Interviewer: The target is ribosomal protein S18 acetylase RimI from Hyphomicrobiales.

Target sequence: MSSLDIREARAEDLEAIIRLHEEDELGSHGDTWTPETKPAYEAAFAAIARSPENVLFVAVDGGEVIGTFQLTFIPNLTGRGALRVKVESVKVKAARRSGGIGAKMMAFAEDYARTRGAAMLELTSNKTRKAAHRFYERLGFSQSHEGFKKKF

Starting minibinder sequence: PTLSQREQIEAILRDKRNKLREAEANKQRRLAKGSDPEIVRSAASQYARHVKRHYRDAIEDVLAQ

Computed backbone of the complex, before any changes:
């Protein structure tokens, strides 16, 4: 734990990142790392890397990727141009949960966002993940809005 | 590089310097308020790397015109 390194993800991290998502059955979008799916993840990573407004992170311990999250910076007209930041896809390796890694990742995300000048950090969480909801509330997030999704 | 390319690069470098200066000011405010120095410095370092990479890419794009 004393050697946790949070840094921007590299292309070579993709397999480890996808396997973290694959491990989480409830939050998985059918993510899996195979020769057939790899090109789609590589293309998505390249798009993220080209975007100044998107940053994909990994948390690394002893050379092993054990956590990940993505920040999206949203220019915003309202609030007199206050910069908003959304945290997406927060995962910690199941075997490493309850060791404070999630809290460290979220503290890093807040400081990164505030360094960039953001006024707000926001996220959504699956409505059934009560432990995650309690975790975010302990970190100072408010459950003040409803989320709506429409798939095509 | 052409004169127009040089002007574009100068604007890119000016914007980069402004972003890094703002980031440094934000970092110092967080430290002064007693935020955890290890986390604050680590996050600021990663943001500075992100800025430098994107501005390098922007300059390369100008030079490839």
């Amino acid at each position: 734990m004393s050697s946790l390194d949070i840094r921007e993800a590299r292309a070579e991290d993709l397999e480890a990142i996808i396997r973290l998502h694959e491990e989480d059955e409830l939050g998985s979008h059918g993510d899996t790392w195979t020769p057939e799916t790899k090109p789609a993840y590589e293309a998505a990573f390249a798009a993220i890397a080209r975007s100044p407004e998107n940053v994909l992170f990994v948390a690394v311990d002893g050379g092993e990727v054990i956590g990940t999250f993505q920040l999206t910076f949203i220019p915003n007209l309202t609030g007199r141009g206050a910069l908003r930041v959304k945290v997406e896809s927060v995962k910690v390796k199941a075997a490493r949960r309850s060791g404070g890694i999630g809290a460290k990742m979220m503290a890093f995300a807040e400081d990164y966002a505030r360094t960039r000048g953001a006024a707000m950090l926001e996220l959504t969480s699956n409505k059934t993940r009560k432990a995650a909801h309690r975790f975010y509330e302990r970190l100072g997030f408010s459950q003040s809005h409803e989320g709506f999704k429409k798939k095509f | 590089p052409t004169l127009s390319q040089r002007e574009q690069i100068e604007a890119i470098l000016r914007d980069k310097r402004n972003k890094l200066r703002e980031a440094e000011a934000n970092k110092q405010r967080r430290l002064a308020k007693g935020s955890d120095p290890e986390i604050v410095r680590s996050a600021a370092s990663q943001y500075a790397r992100h800025v430098k990479r994107h501005y390098r890419d922007a300059i390369e794009d100008v030079l490839a015109q």

Designer: Every structure and binding outcome here is a computed prediction, not a measurement.

Interviewer: What's the binding verdict on changing the binder's arginine 53 to glutamate?

Designer: Unfavorable: much weaker predicted binding. Arg53, in helix 2, forms a salt bridge with the target's Glu8 and a hydrogen bond to its Ala49 backbone. Glutamate loses both and puts a negative charge beside Glu8, which probably repels it. Nearby, binder His50 trades target Pro52 for Glu8.

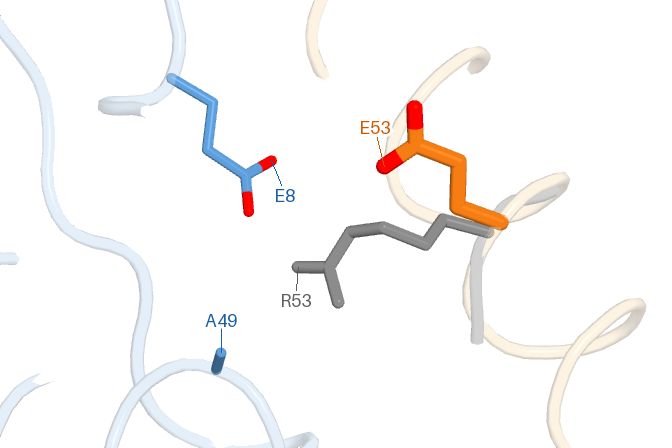
Arginine 53 (gray) to glutamate (orange), with target Glu8 and Ala49 in blue. The close-ups each come from a single predicted structure, whose polar contacts are dashed; the text counts only contacts that most of the models share.

Interviewer: Assess whether valine 40 to alanine with histidine 50 to leucine damages binding.

Designer: It does; predicted binding suffers badly. In helix 2, Val40 only grazes target Asp111, while His50 rests against target Pro52 and Val55 and hydrogen-bonds to the Pro52 backbone. Leucine's side chain cannot make that bond, but the mutant has no reliable bound structure, and either replacement could contribute.

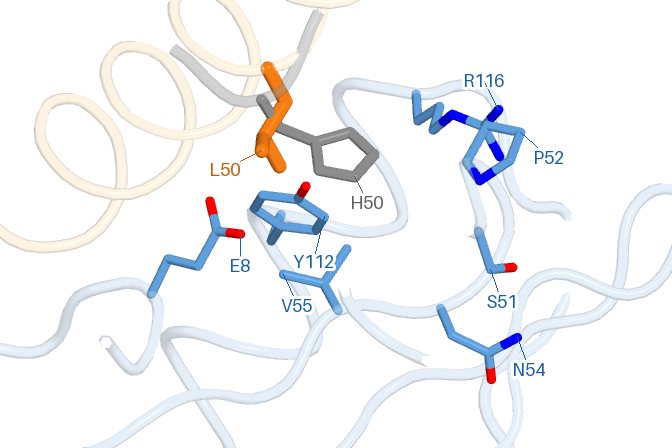
Histidine 50 to leucine, near target Glu8, Pro52 and Val55.

Interviewer: Is the interaction likely to be reinforced by alanine 23 to serine?

Designer: No, likely left as is. Serine in helix 1 makes fuller contact with target Thr115 than alanine does, without evident benefit. The starting design remains our template, the best so far and the basis for the next mutant.

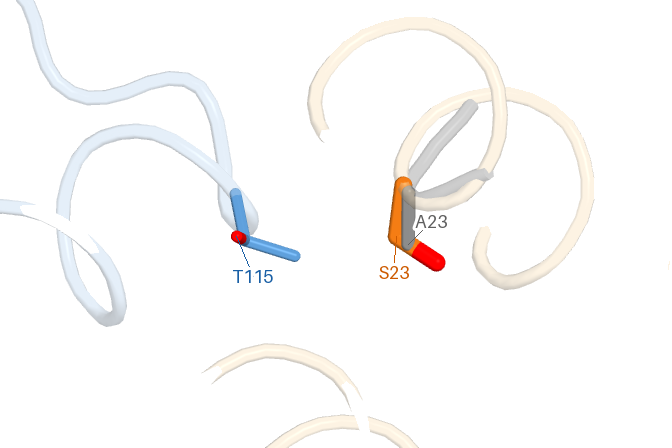
Alanine 23 to serine, beside target Thr115.

Interviewer: How does arginine 30 to leucine alter recognition of the target?

Designer: Predicted recognition improves, and this becomes the template. Arg30, in helix 1, forms salt bridges with target Glu110 and Asp111 but lies against the target's positive Arg114. Leucine nestles against Asp111 and Arg114. Keeping contact while removing repulsion may outweigh the lost bridges.

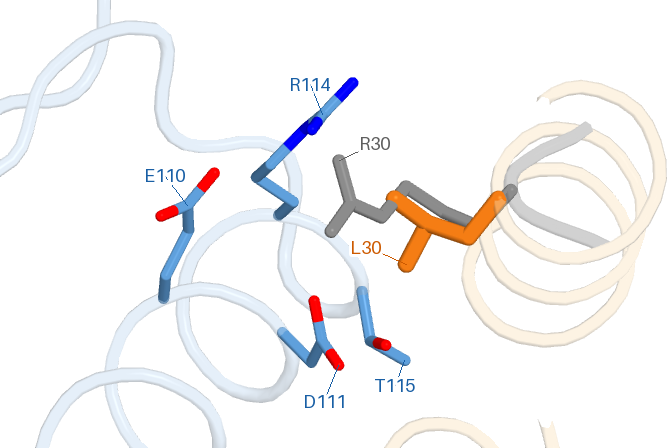
Arginine 30 to leucine, among target Glu110, Asp111 and Arg114.

Interviewer: Give me a call on glutamine 46 to tyrosine with histidine 54 to glutamine: keep, cut, or indifferent?

Designer: Cut; predicted binding worsens sharply, with no convincing placement on the target. The template's Gln46 fits against target Arg7, Phe108 and Tyr112 and hydrogen-bonds to the Glu8 backbone. Its His54 lies along target Arg50 to Pro52 and bonds to the Ala49 backbone. Tyrosine may be too bulky, or the histidine ring may be missed.

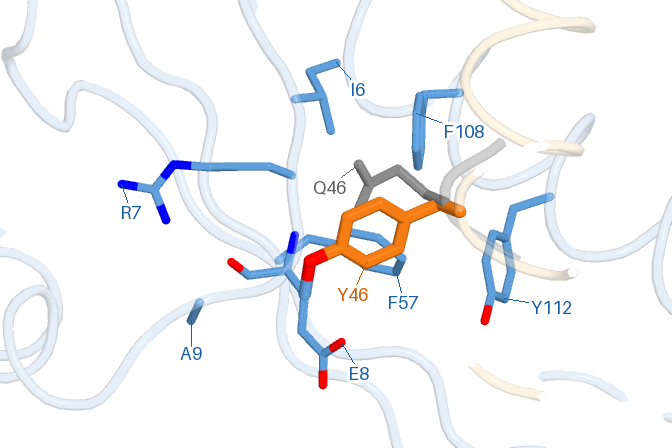
Glutamine 46 to tyrosine, near target Arg7, Glu8, Phe108 and Tyr112.

Interviewer: What's the verdict on alanine 43 to glutamine with tyrosine 47 to isoleucine?

Designer: Unfavorable: far weaker predicted binding, and no dependable complex. Both face a target helix, Ala43 meeting its Phe108, Asp111 and Tyr112, and Tyr47 its Tyr112, Thr115 and Arg116. Glutamine could crowd a tight space and isoleucine lacks the broad ring, but their effects aren't separable.

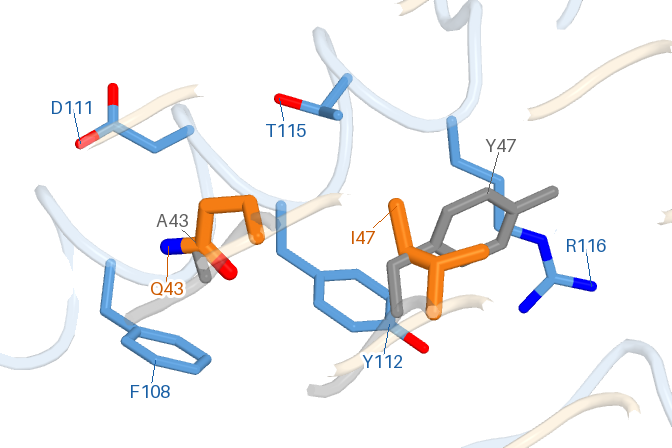
Alanine 43 to glutamine and tyrosine 47 to isoleucine, facing target Phe108, Tyr112 and Arg116.

Interviewer: Assess whether tyrosine 47 to tryptophan with arginine 53 to tyrosine damages binding.

Designer: It does; modelled binding suffers greatly, and the binder's position becomes uncertain. Tyrosine cannot reproduce the salt bridge to target Glu8, and the larger tryptophan may fit less well against target Tyr112, Thr115 and Arg116.

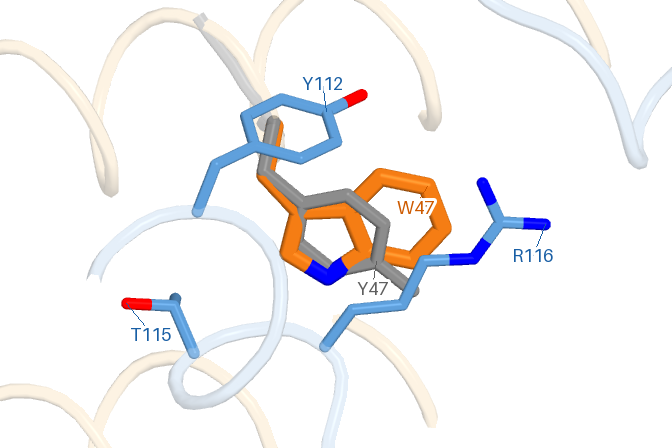
Tyrosine 47 to tryptophan, beside target Tyr112, Thr115 and Arg116.

Interviewer: Is lysine 33 to glutamate likely to reinforce the interaction?

Designer: No, it is predicted to stay about the same. Lys33, in helix 1, just brushes target Arg114, and glutamate forms a salt bridge with it. Exposed charge pairs often gain little because water competes for them, which may apply here. The template keeps lysine.

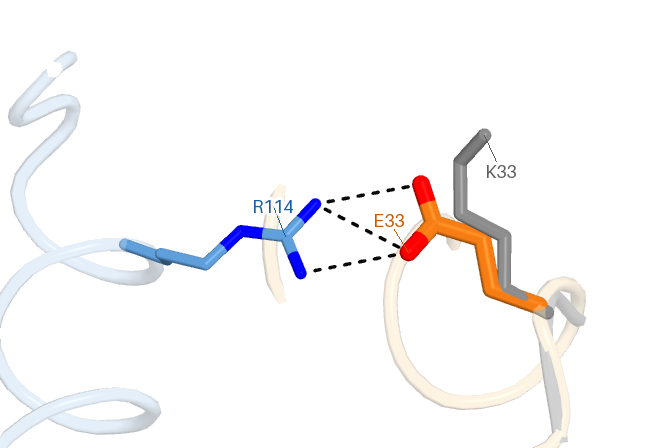
Lysine 33 to glutamate, beside target Arg114.

Interviewer: How do serine 35 to arginine and aspartate 57 to isoleucine alter recognition?

Designer: Recognition is predicted to improve, and both join the template. Neither original residue holds a lasting target contact. From the binder's loop, Arg35 forms salt bridges with target Glu110 and Asp111, despite nearby Arg114. Ile57 skims target Ala49 and Arg50, and binder Asp61 gains a bridge to Arg50. Either end of the interface could supply the gain.

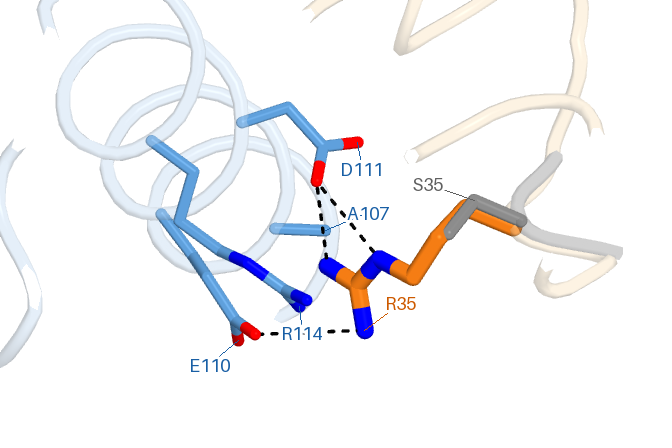
Serine 35 to arginine, near target Glu110, Asp111 and Arg114.

Interviewer: Your call on asparagine 26 to aspartate with valine 40 to alanine: keep, cut, or indifferent?

Designer: Cut; predicted binding worsens. Asn26, in helix 1, hydrogen-bonds to the backbone of target Arg114 and Thr115. Aspartate still touches Thr115 but lacks the amide donor and loses those bonds. That seems the likelier cause, since position 40 keeps its marginal contact with target Asp111, though neither replacement is isolated.

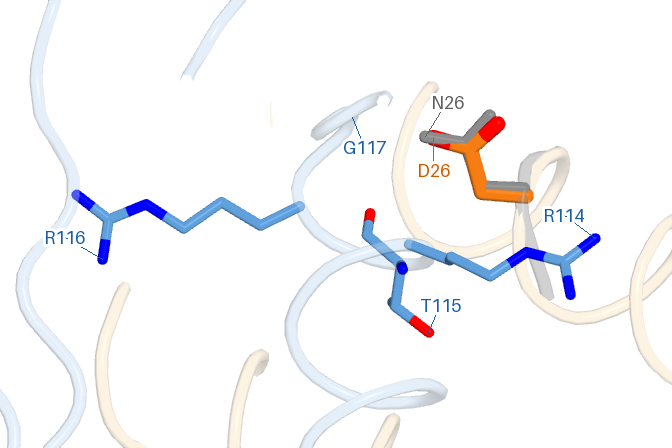
Asparagine 26 to aspartate, beside target Arg114 and Thr115.

Interviewer: What's the verdict on serine 42 to methionine with tyrosine 55 to alanine?

Designer: Favorable: stronger predicted binding, so both enter the template. Ser42 hardly reaches target Ile6 and Phe108, whereas methionine settles against both and Asp5, plausibly covering more nonpolar surface. Binder His50 gains a hydrogen bond to target Glu8, while His54 loses its bond to target Ala49. Position 55 stays off the interface but could act indirectly.

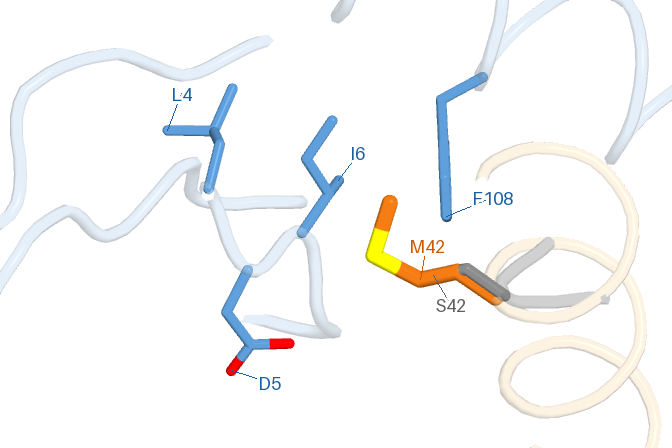
Serine 42 to methionine, near target Asp5, Ile6 and Phe108.

Interviewer: Assess whether arginine 35 to histidine with isoleucine 39 to glutamate damages binding.

Designer: It does; predicted binding suffers severely, leaving no trustworthy bound arrangement. Histidine, shorter and mostly neutral, is unlikely to keep the bridges to target Glu110 and Asp111. Ile39 lies against target Ala107 and Phe108, a nonpolar patch that probably suits glutamate poorly.

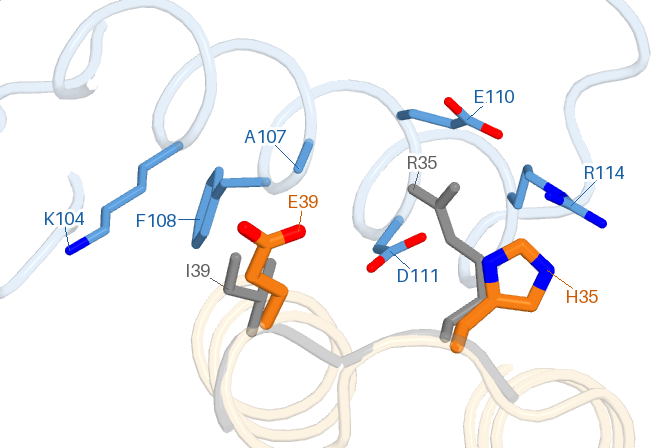
Arginine 35 to histidine and isoleucine 39 to glutamate, laid onto the template's pose near target Ala107, Phe108, Glu110 and Asp111.

Interviewer: Is the interaction likely to be reinforced by valine 40 to arginine with arginine 53 to methionine?

Designer: No, likely undermined. Arg40, like valine, only grazes target Asp111. Met53 loses the bridge to target Glu8 and the bond to target Ala49, which suggests that a long side chain without the charged tip is not enough.

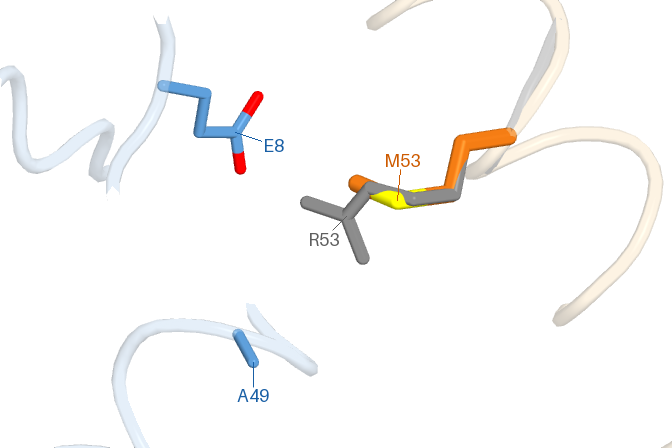
Arginine 53 to methionine, near target Glu8 and Ala49.

Interviewer: How does aspartate 61 to threonine alter recognition?

Designer: Predicted recognition is essentially unchanged. Threonine, late in helix 2, gives up the salt bridge to target Arg50 and makes no lasting contact instead, so that bridge looks dispensable. The template retains aspartate.

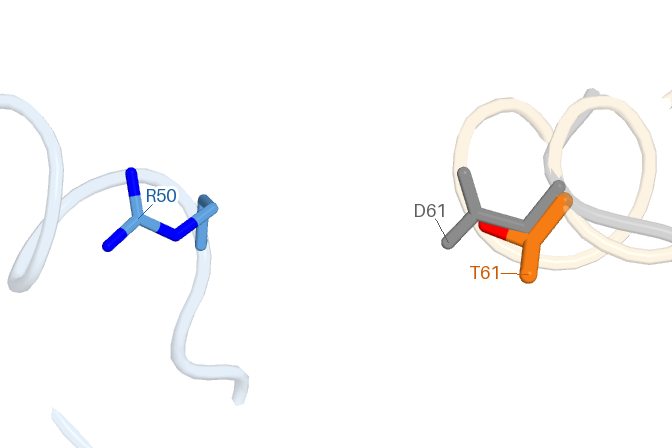
Aspartate 61 to threonine, near target Arg50.

Interviewer: Keep, cut, or indifferent on leucine 30 to histidine with histidine 54 to tryptophan?

Designer: Cut; predicted binding worsens greatly. His30 keeps contact with target Arg114 but loses Asp111. Trp54 meets the same target residues as before, Arg50 to Pro52, and binder Asp61 loses its seemingly dispensable bridge. These contacts don't explain so large a drop.

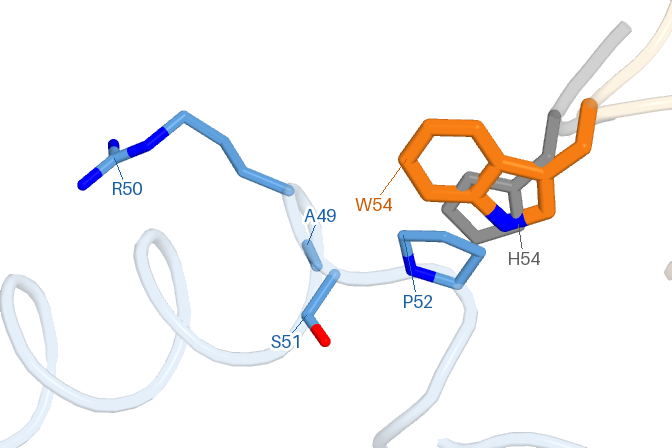
Histidine 54 to tryptophan, along target Arg50, Ser51 and Pro52.

Interviewer: What's the verdict on leucine 30 to phenylalanine with valine 40 to asparagine?

Designer: Unfavorable: weaker predicted binding. Phe30 adds target Thr115 to leucine's contacts, but binder Asn26 loses its bond to the target's Arg114 backbone, perhaps disturbed by the ring. Asn40 remains at the fringe of target Asp111, and its share is unknown.

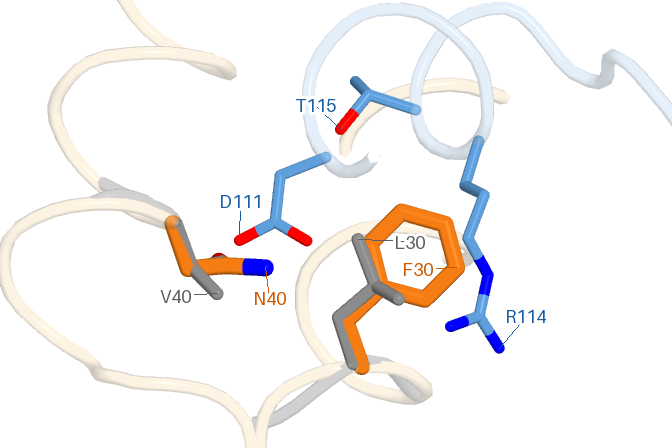
Leucine 30 to phenylalanine and valine 40 to asparagine, near target Asp111, Arg114 and Thr115.

Interviewer: Assess whether asparagine 26 to leucine with tyrosine 47 to tryptophan damages binding.

Designer: It does; predicted binding suffers. Leu26 still touches target Thr115 but forfeits the backbone hydrogen bonds. Trp47 keeps target Tyr112 and Arg116 and loses Thr115. Either loss could matter.

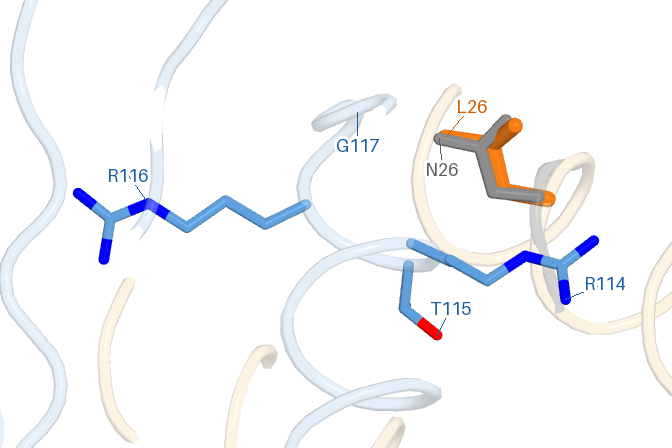
Asparagine 26 to leucine, beside target Arg114 and Thr115.

Interviewer: Which design ranks best overall?

Designer: The one combining arginine 30 to leucine, serine 35 to arginine, serine 42 to methionine, tyrosine 55 to alanine and aspartate 57 to isoleucine. It is predicted to bind far better than the start, with a confidently modelled interface.

Its sequence: PTLSQREQIEAILRDKRNKLREAEANKQRLLAKGRDPEIVRMAASQYARHVKRHARIAIEDVLAQ

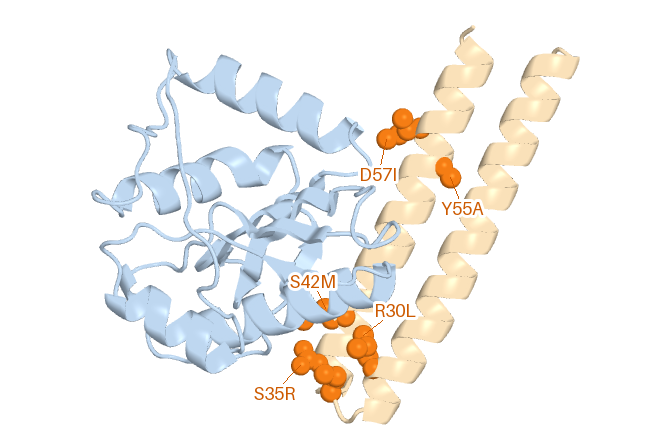
The whole final complex, with the target pale blue, the binder pale orange and side chains that differ from the start as orange spheres.

Interviewer: What does this target want from a binder?

Designer: Along the target helix running from Ala107 to Arg116, the predictions favor a hydrogen-bonding amide at binder position 26, leucine at 30, and arginine at 35 reaching the acidic pair. Around target Phe108 and Tyr112, they favor nonpolar Ile39 and Met42, small Ala43, Gln46 and aromatic Tyr47. Near target Glu8 and Pro52, they favor His50, His54 and positively charged Arg53. Leu30 and Arg53 have the clearest support, since the rest comes from paired replacements.

The predictions argue against a negative charge at 53 and, less certainly, against one at 39, losing the donor at 26, or adding bulk at 43, 46, 47 or 54. Salt bridges from 33 and 61 make little computed difference, so they favor preserving the close fit and backbone hydrogen bonds over adding charge pairs at the rim.